Antibody Fv substitutions against a restriction endonuclease from unclassified Eubacteriales

Target sequence: MDGREFERFCAMLLQKNGFTKVQLTQASGDQGVDILAEKGGVQYAIQCKCYSSDLGNTPVQEVNAGRMIYGRHVGVVMTNRYFTRGAKEAAAQTNVLLWDRDTMKDFMRNI

Starting Fv, with heavy and light chains each numbered sequentially: VH: EVQLQQSGAELVRPGALVKLSCKASGFSLTDHGMHWVKQRPEQGLELIGWIDPEFGIPIYDPKFQDKASITADTSSNTAYLQLSSLTSEDTAVYYCARGSQNNLDYWGQGTTLTVSS VL: DIKMTQSPSSMSASLGESVTITCKASRDLGYDISWYQQKPWKSPKTLIYYADELQDGVPSRFSGSGSGQDYSLTISSLESDDTATYYCLQNQDEPGTFGSGTKLELK

The predicted pose of the binder on its target:
Amino acid sequence: MDGREFERFCAMLLQKNGFTKVQLTQASGDQGVDILAEKGGVQYAIQCKCYSSDLGNTPVQEVNAGRMIYGRHVGVVMTNRYFTRGAKEAAAQTNVLLWDRDTMKDFMRNI
Amino acid sequence: EVQLQQSGAELVRPGALVKLSCKASGFSLTDHGMHWVKQRPEQGLELIGWIDPEFGIPIYDPKFQDKASITADTSSNTAYLQLSSLTSEDTAVYYCARGSQNNLDYWGQGTTLTVSS
Amino acid sequence: DIKMTQSPSSMSASLGESVTITCKASRDLGYDISWYQQKPWKSPKTLIYYADELQDGVPSRFSGSGSGQDYSLTISSLESDDTATYYCLQNQDEPGTFGSGTKLELK
Repeated sequence: MDGREFERFCAMLLQKNGFTKVQLTQASGDQGVDILAEKGGVQYAIQCKCYSSDLGNTPVQEVNAGRMIYGRHVGVVMTNRYFTRGAKEAAAQTNVLLWDRDTMKDFMRNI
Repeated sequence: EVQLQQSGAELVRPGALVKLSCKASGFSLTDHGMHWVKQRPEQGLELIGWIDPEFGIPIYDPKFQDKASITADTSSNTAYLQLSSLTSEDTAVYYCARGSQNNLDYWGQGTTLTVSS
Repeated sequence: DIKMTQSPSSMSASLGESVTITCKASRDLGYDISWYQQKPWKSPKTLIYYADELQDGVPSRFSGSGSGQDYSLTISSLESDDTATYYCLQNQDEPGTFGSGTKLELK
């Protein structure tokens, strides 16, 4: 397992935080998107990463491409870790939000 | 001072189940990942997997997916490795190691597991 | 899965020489590689992290280099205390993968 288990945990957190139409994508053939969700009229494509180290720019690039394939307004990388400066710079150049460990802990307060 | 204290050597029979422990001191497990590493005699290091104790979700190398179960108890600041259906191939030294940024910066002393009939 | 090819598997060298140990990854690692030294009957210890950053307390005669898929650990001015097995570890993708190790012996 269990990157898939982390994806399910993230989906549950989103549901508890007011996101709707929360759907896990297929485990195989991943287009850099693990979850589709909506909130406030905004459509999200979300990649979930459970890593032992901080995340660089690769997940940002992957979810931005996947966002376009799924026709979503905003891409997101959700993680149990933090983002490097390079990842933050890449996200600033794209429609990708970075939800790091602190953001995840904030979501966990609502469950 | 950061320390990882592992449980003592184990001698077990094939088919048994064993649970190894790694107690952390000098830091909180909620701040770091905990890794488990296997080294068979005359063999290299193999990463079994790791856990982020804050979220309680372990990640495994596929080779160990059906062999190992990694857990953590943040209240006792202790991580665990459970190995099931033991065979002679599980005879090895098992290390716990603390994850930081992109390396394993502190290691336990190792626990020797011997599986013999 | 990222595969790591470490070479050589073993080597002998003389005091004062320099040696280079290499790891080739199946994908671009960026800076996400670290190097470990393990002496007989001891736990591994970190030498290099982030590809080329020296761990505190490690002599400067150890150095890391490389980028993309090709990385090296260089040990200059070899000392008898350097007899050990050396491993690379990638953590660009989960789970991390160790190289197979390089056993270094001093003549």

The structures here are computed rather than measured, so every effect on binding is a prediction.

Problem: Is the mutant with heavy T30D and D31S a stronger or weaker predicted binder than the starting Fv, our first working design?

Solution: Weaker. In CDR-H1, heavy T30 hydrogen-bonds through its backbone to target R101, and heavy D31 grazes target R81. The mutant cannot be placed reliably on the target. A backbone bond need not depend on threonine, so these contacts leave the loss unexplained.

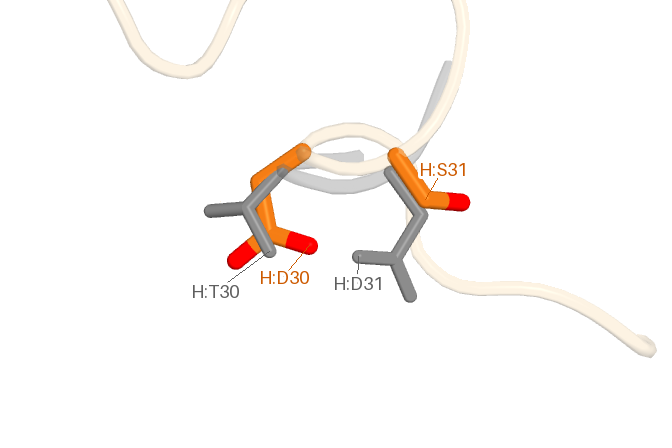
Heavy T30D and D31S, with old side chains gray and new ones orange; target residues, blue in these close-ups, are too distant to appear here. In every panel, a dashed line is a polar contact in that particular model; the text counts only contacts that most of the models share.

Problem: Are heavy W50H, D52L, E54Q and Q101N together a predicted gain, loss or wash?

Solution: A loss, with no dependable binding geometry. In the working design's CDR-H2, heavy W50 rests against target C50, Y51 and S52, and heavy E54 against target R101 and K105. Heavy D52 hydrogen-bonds to target N80 and forms a salt bridge with R101, while heavy Q101 is only marginally involved. Shrinking the ring and removing acids beside basic residues could both hurt.

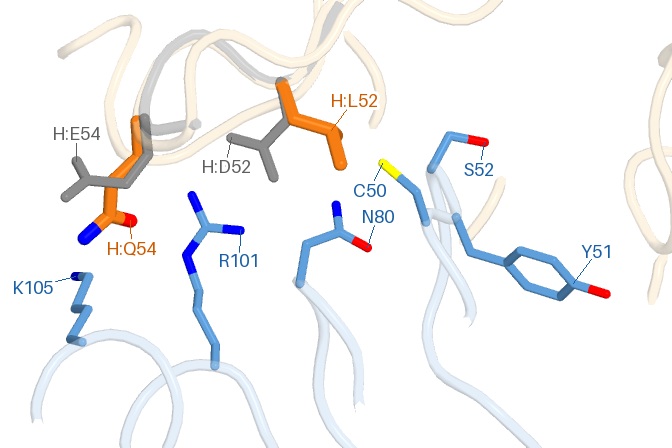
Heavy E54Q and D52L, overlaid on the earlier pose, with target C50, Y51, S52, N80, R101 and K105.

Problem: Should heavy T30A with D52L be labelled gain, loss or neutral for predicted binding?

Solution: Loss. Again the placement is uncertain. Leucine cannot reproduce the bonds from heavy D52 to target N80 and R101, making it a plausible cause, though heavy T30A also alters a residue touching target R101.

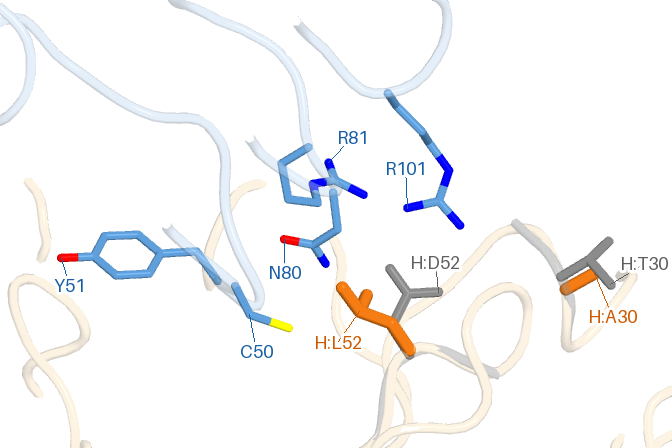
Heavy D52L and T30A, overlaid on the earlier pose, with target C50, Y51, N80, R81 and R101.

Problem: If the binder carried heavy Q101E and light G30E, would its predicted binding get stronger?

Solution: Yes, much stronger, and this becomes the working design. In CDR-L1, light G30 has no stable contact, whereas glutamate reaches out to hydrogen-bond with target T58 and the backbone of N57. Light D32 and N91 also gain hydrogen bonds at target S52 and S53. Heavy E101, like the glutamine, only skirts the target. The new contacts suggest a light-chain contribution, but neither substitution is tested alone.

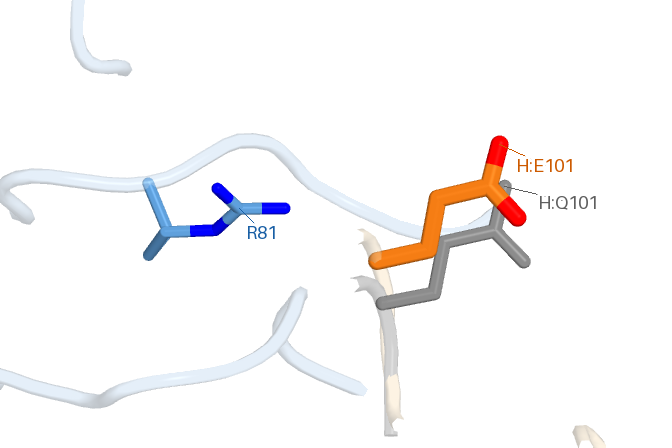
Heavy Q101E with target R81.

Problem: Is the mutant with heavy F55L and light Y50T predicted to bind worse than the working design?

Solution: Yes, far worse, and no convincing complex emerges. Heavy F55 lies against target F9, N80, R101, M104 and M108, a largely nonpolar patch that leucine may fill less well than a broad ring. Light Y50 only brushes target T84, but its replacement could also matter.

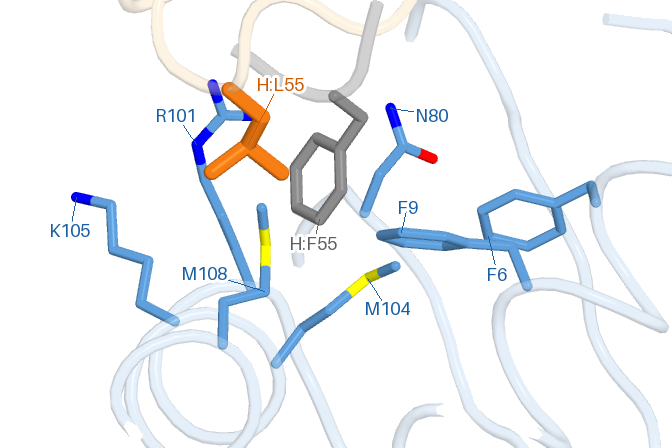
Heavy F55L with target F6, F9, N80, R101, M104, K105 and M108.

Problem: Do heavy F55L and light Q92R, D93R and P95R make a stronger or weaker predicted binder?

Solution: Much weaker, with the binding position unresolved. Besides losing the heavy F55 ring, the mutant replaces light D93, which hydrogen-bonds to target Y51. Light Q92 and P95 make little or no stable contact, but crowding arginines into CDR-L3 may disturb the loop.

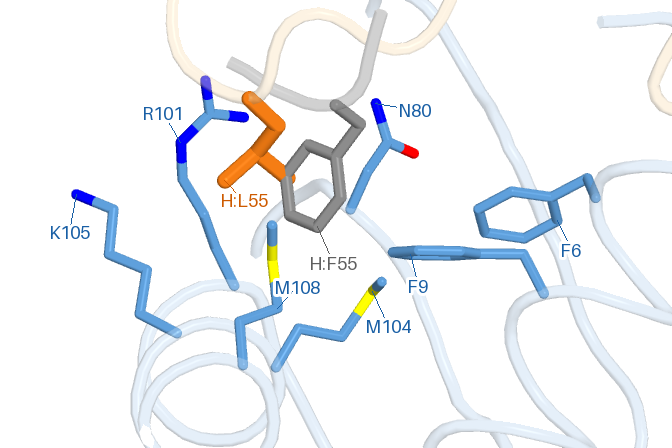
Heavy F55L amid target F6, F9, N80, R101, M104, K105 and M108.

Problem: As a quick check, do heavy I59V and light E30Y, D93Y and E94D predict a gain, loss or wash?

Solution: A large loss, leaving no trustworthy structure. The replaced light-chain acids all form hydrogen bonds: E30 with target N57 and T58, D93 with Y51, and E94 with S52. Tyrosine is bulky and uncharged, and aspartate may fall short of glutamate's reach. Valine also trims heavy I59, which touches target M1 and C50.

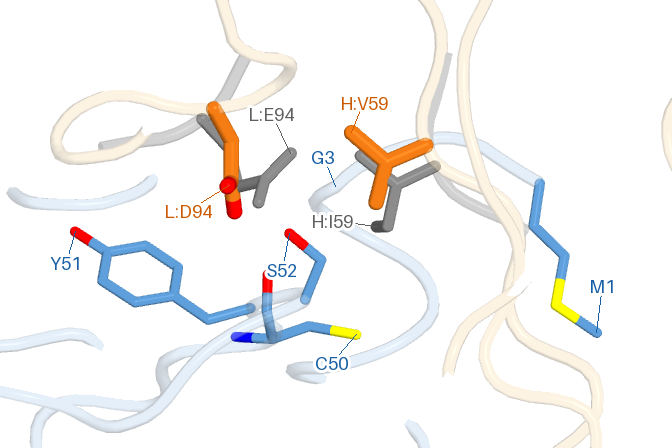
Light E94D and heavy I59V with target M1, G3, C50, Y51 and S52.

Problem: Which label fits the predicted binding of heavy W50L with I59Y: gain, loss or neutral?

Solution: Loss, and a large one, with no well-defined fit. Heavy W50 and I59 both meet target C50. Leucine lacks the flat face that tryptophan spreads along target C50 to S52, and tyrosine may be too large for the isoleucine's place.

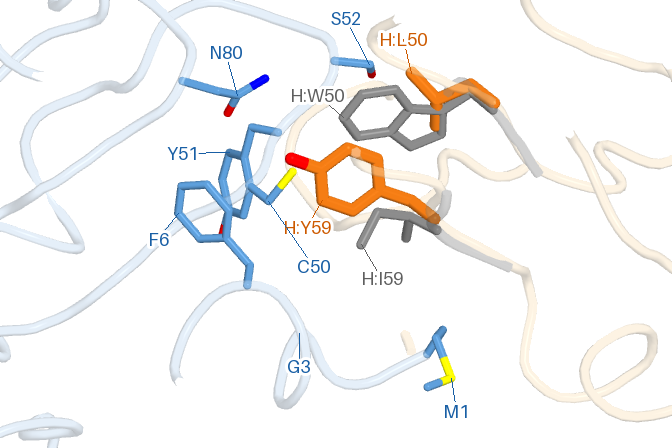
Heavy I59Y and W50L, overlaid on the earlier pose, with target M1, G3, F6, C50, Y51, S52 and N80.

Problem: Would heavy G56S, P58I and G99M strengthen predicted binding?

Solution: Yes, greatly, and all are carried into the working design. None of the old residues holds a stable contact. Now heavy S56 and I58 form backbone-to-backbone hydrogen bonds with target M1, and heavy M99 in CDR-H3 leans on target S53. Unlike proline, isoleucine has a backbone NH to donate, and replacing glycine and proline may reshape CDR-H2. Heavy I57 gains contact with target C50 and N80, although it and heavy F55 lose target F9.

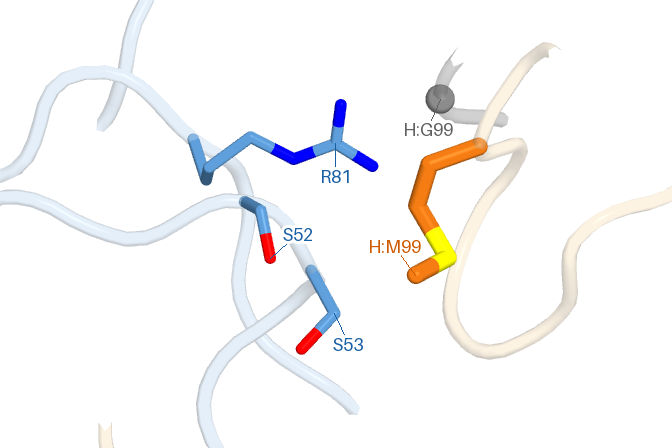
Heavy G99M with target S52, S53 and R81.

Problem: Is the mutant with heavy F55I and light Y50G a worse predicted binder than the working design?

Solution: Yes, much worse. Heavy I55 keeps target R101 and M108 and adds K105, but loses N80 and M104. Light G50 gives up the tyrosine's contact with target T84, and heavy S56, M99 and N102 lose contacts too. New salt bridges from heavy E54 to target R101 and K105 evidently do not compensate. The branched isoleucine may be a poor stand-in for the ring.

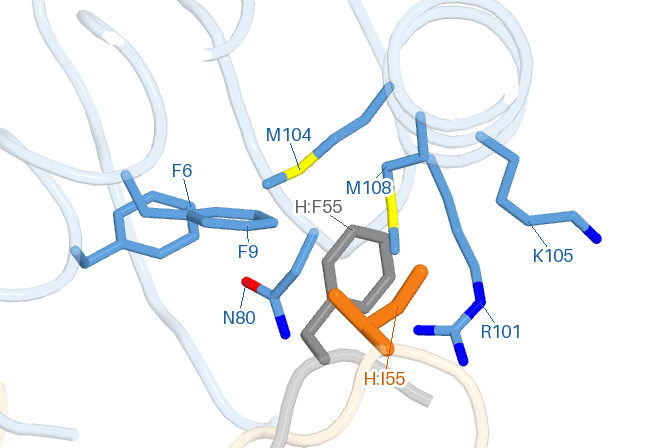
Heavy F55I with target F6, F9, N80, R101, M104, K105 and M108.

Problem: With heavy I57K and light D32F and N91P, is binding expected to be stronger or weaker?

Solution: Far weaker. Heavy K57 hydrogen-bonds to the backbone of target M1 but loses the isoleucine's contacts with target F6 and N80, perhaps because a charged side chain suits that spot poorly. Heavy W50, I58 and I59 also lose contacts. Light F32 and P91 settle against target G56 and S53 respectively, more firmly than their predecessors, without rescuing the mutant.

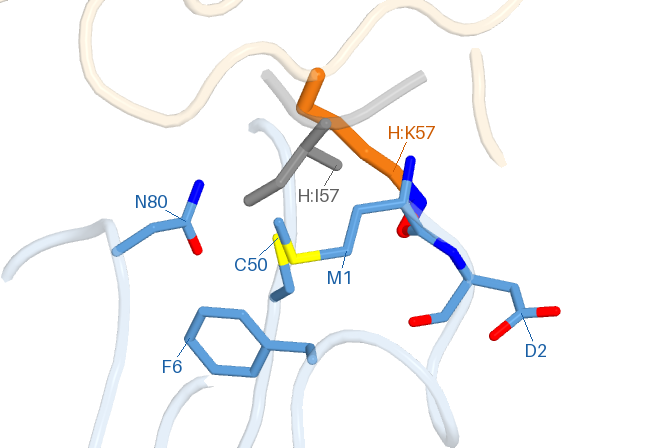
Heavy I57K with target M1, D2, F6, C50 and N80.

Problem: Is the predicted effect of heavy E54W, F55V and M99H plus light N91V a gain, loss or wash?

Solution: A large loss, and the complex cannot be modelled with confidence. Valine is probably too small to cover the heavy F55 patch. The mutant also replaces heavy E54 beside target K105, heavy M99 against target S53 and the lightly engaged light N91, so the cause is not isolated.

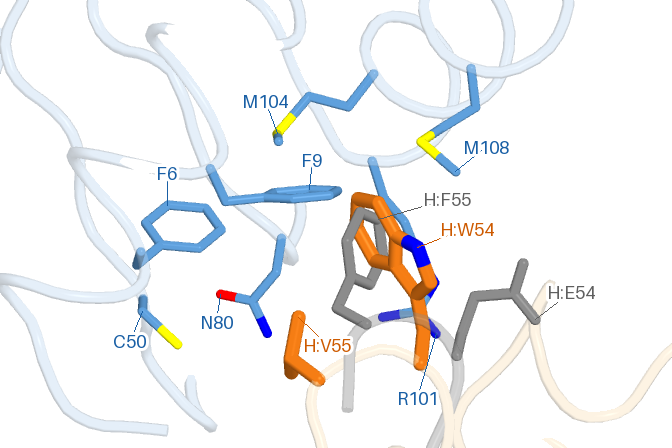
Heavy F55V and E54W with target F6, F9, C50, N80, R101, M104 and M108.

Problem: Would you label heavy G33V with light D32H, N91T and G96P a predicted gain, loss or neutral change?

Solution: A gain, so this is the new working design. Heavy V33 sits against target S52, where glycine had no lasting contact. Light T91 turns a glancing contact into a snug one with target S53, including a backbone hydrogen bond. Light H32 and P96 touch only faintly. Heavy H35 and N102 and light D93 gain contacts, while light Y50 and Q92 lose some. A closer fit around the target serines may explain the improvement.

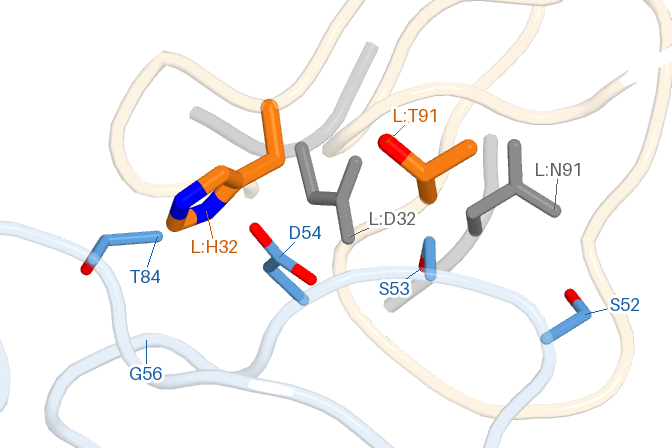
Light N91T and D32H with target S52, S53, D54, G56 and T84.

Problem: If the binder carried heavy S56R, I57L, I59T and E101Y, would modelled binding get stronger?

Solution: No, it would weaken. Heavy R56, L57 and Y101 preserve their predecessors' contacts, and tyrosine even removes a negative charge near target D54. Heavy T59, however, loses the isoleucine's hold on target D2 and C50, making this smaller, polar side chain the leading suspect.

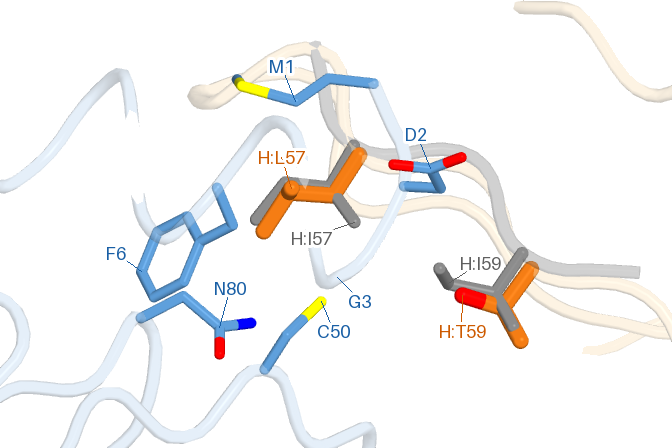
Heavy I57L and I59T with target M1, D2, G3, F6, C50 and N80.

Problem: Is the mutant with heavy S28D and N102T and light E53N predicted to be worse than the working design?

Solution: No, it is about equivalent, and the working design stays. Heavy 28 and light 53 make no stable contact before or after. Heavy T102 drops the asparagine's hydrogen bonds to target S53 and D54, but heavy E101 now rests on target D54 and heavy S100 takes over its bond to target R81, which may offset the loss.

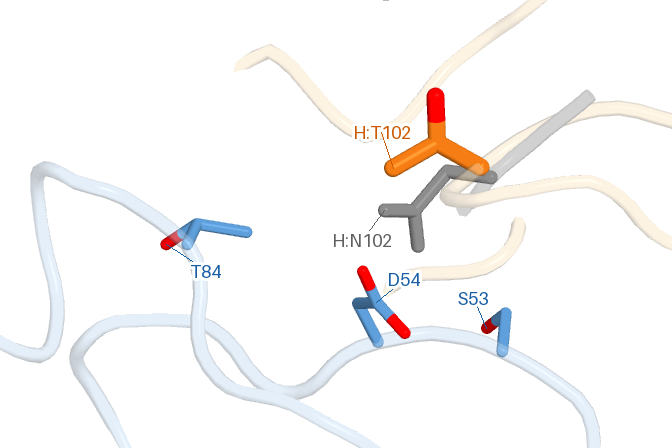
Heavy N102T with target S53, D54 and T84.

The best design, predicted to bind far better than the start, carries heavy G33V, G56S, P58I, G99M and Q101E and light G30E, D32H, N91T and G96P.

Final sequence: VH: EVQLQQSGAELVRPGALVKLSCKASGFSLTDHVMHWVKQRPEQGLELIGWIDPEFSIIIYDPKFQDKASITADTSSNTAYLQLSSLTSEDTAVYYCARMSENNLDYWGQGTTLTVSS VL: DIKMTQSPSSMSASLGESVTITCKASRDLEYHISWYQQKPWKSPKTLIYYADELQDGVPSRFSGSGSGQDYSLTISSLESDDTATYYCLQTQDEPPTFGSGTKLELK

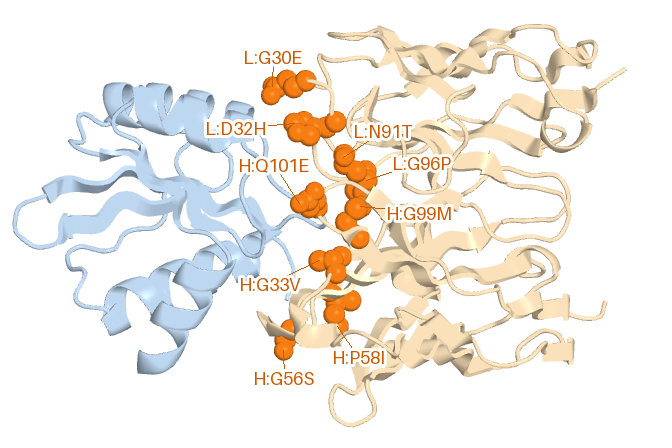
The final complex, with the target pale blue, the binder pale orange and side chains changed from the start as orange spheres.

Although substitutions are only tested in groups, the predictions favor a CDR-H2 with aromatic heavy W50 along target C50 to S52, aromatic heavy F55 against target N80, R101, M104 and M108, and acidic heavy D52 paired with target R101. They favor nonpolar side chains at heavy 57 and 59 near target C50, and a backbone at heavy 56 and 58 that can bond to target M1.

Around target S52 and S53, the predictions favor close-fitting heavy V33 and M99 and light T91, with light E30, D93 and E94 hydrogen-bonding to target T58, Y51 and S52 respectively. Heavy N102 appears more replaceable. The changes to avoid are those recurring in weaker predicted binders: removing the rings at heavy 50 or 55, making heavy 52 nonpolar, and replacing heavy I59 or light D93.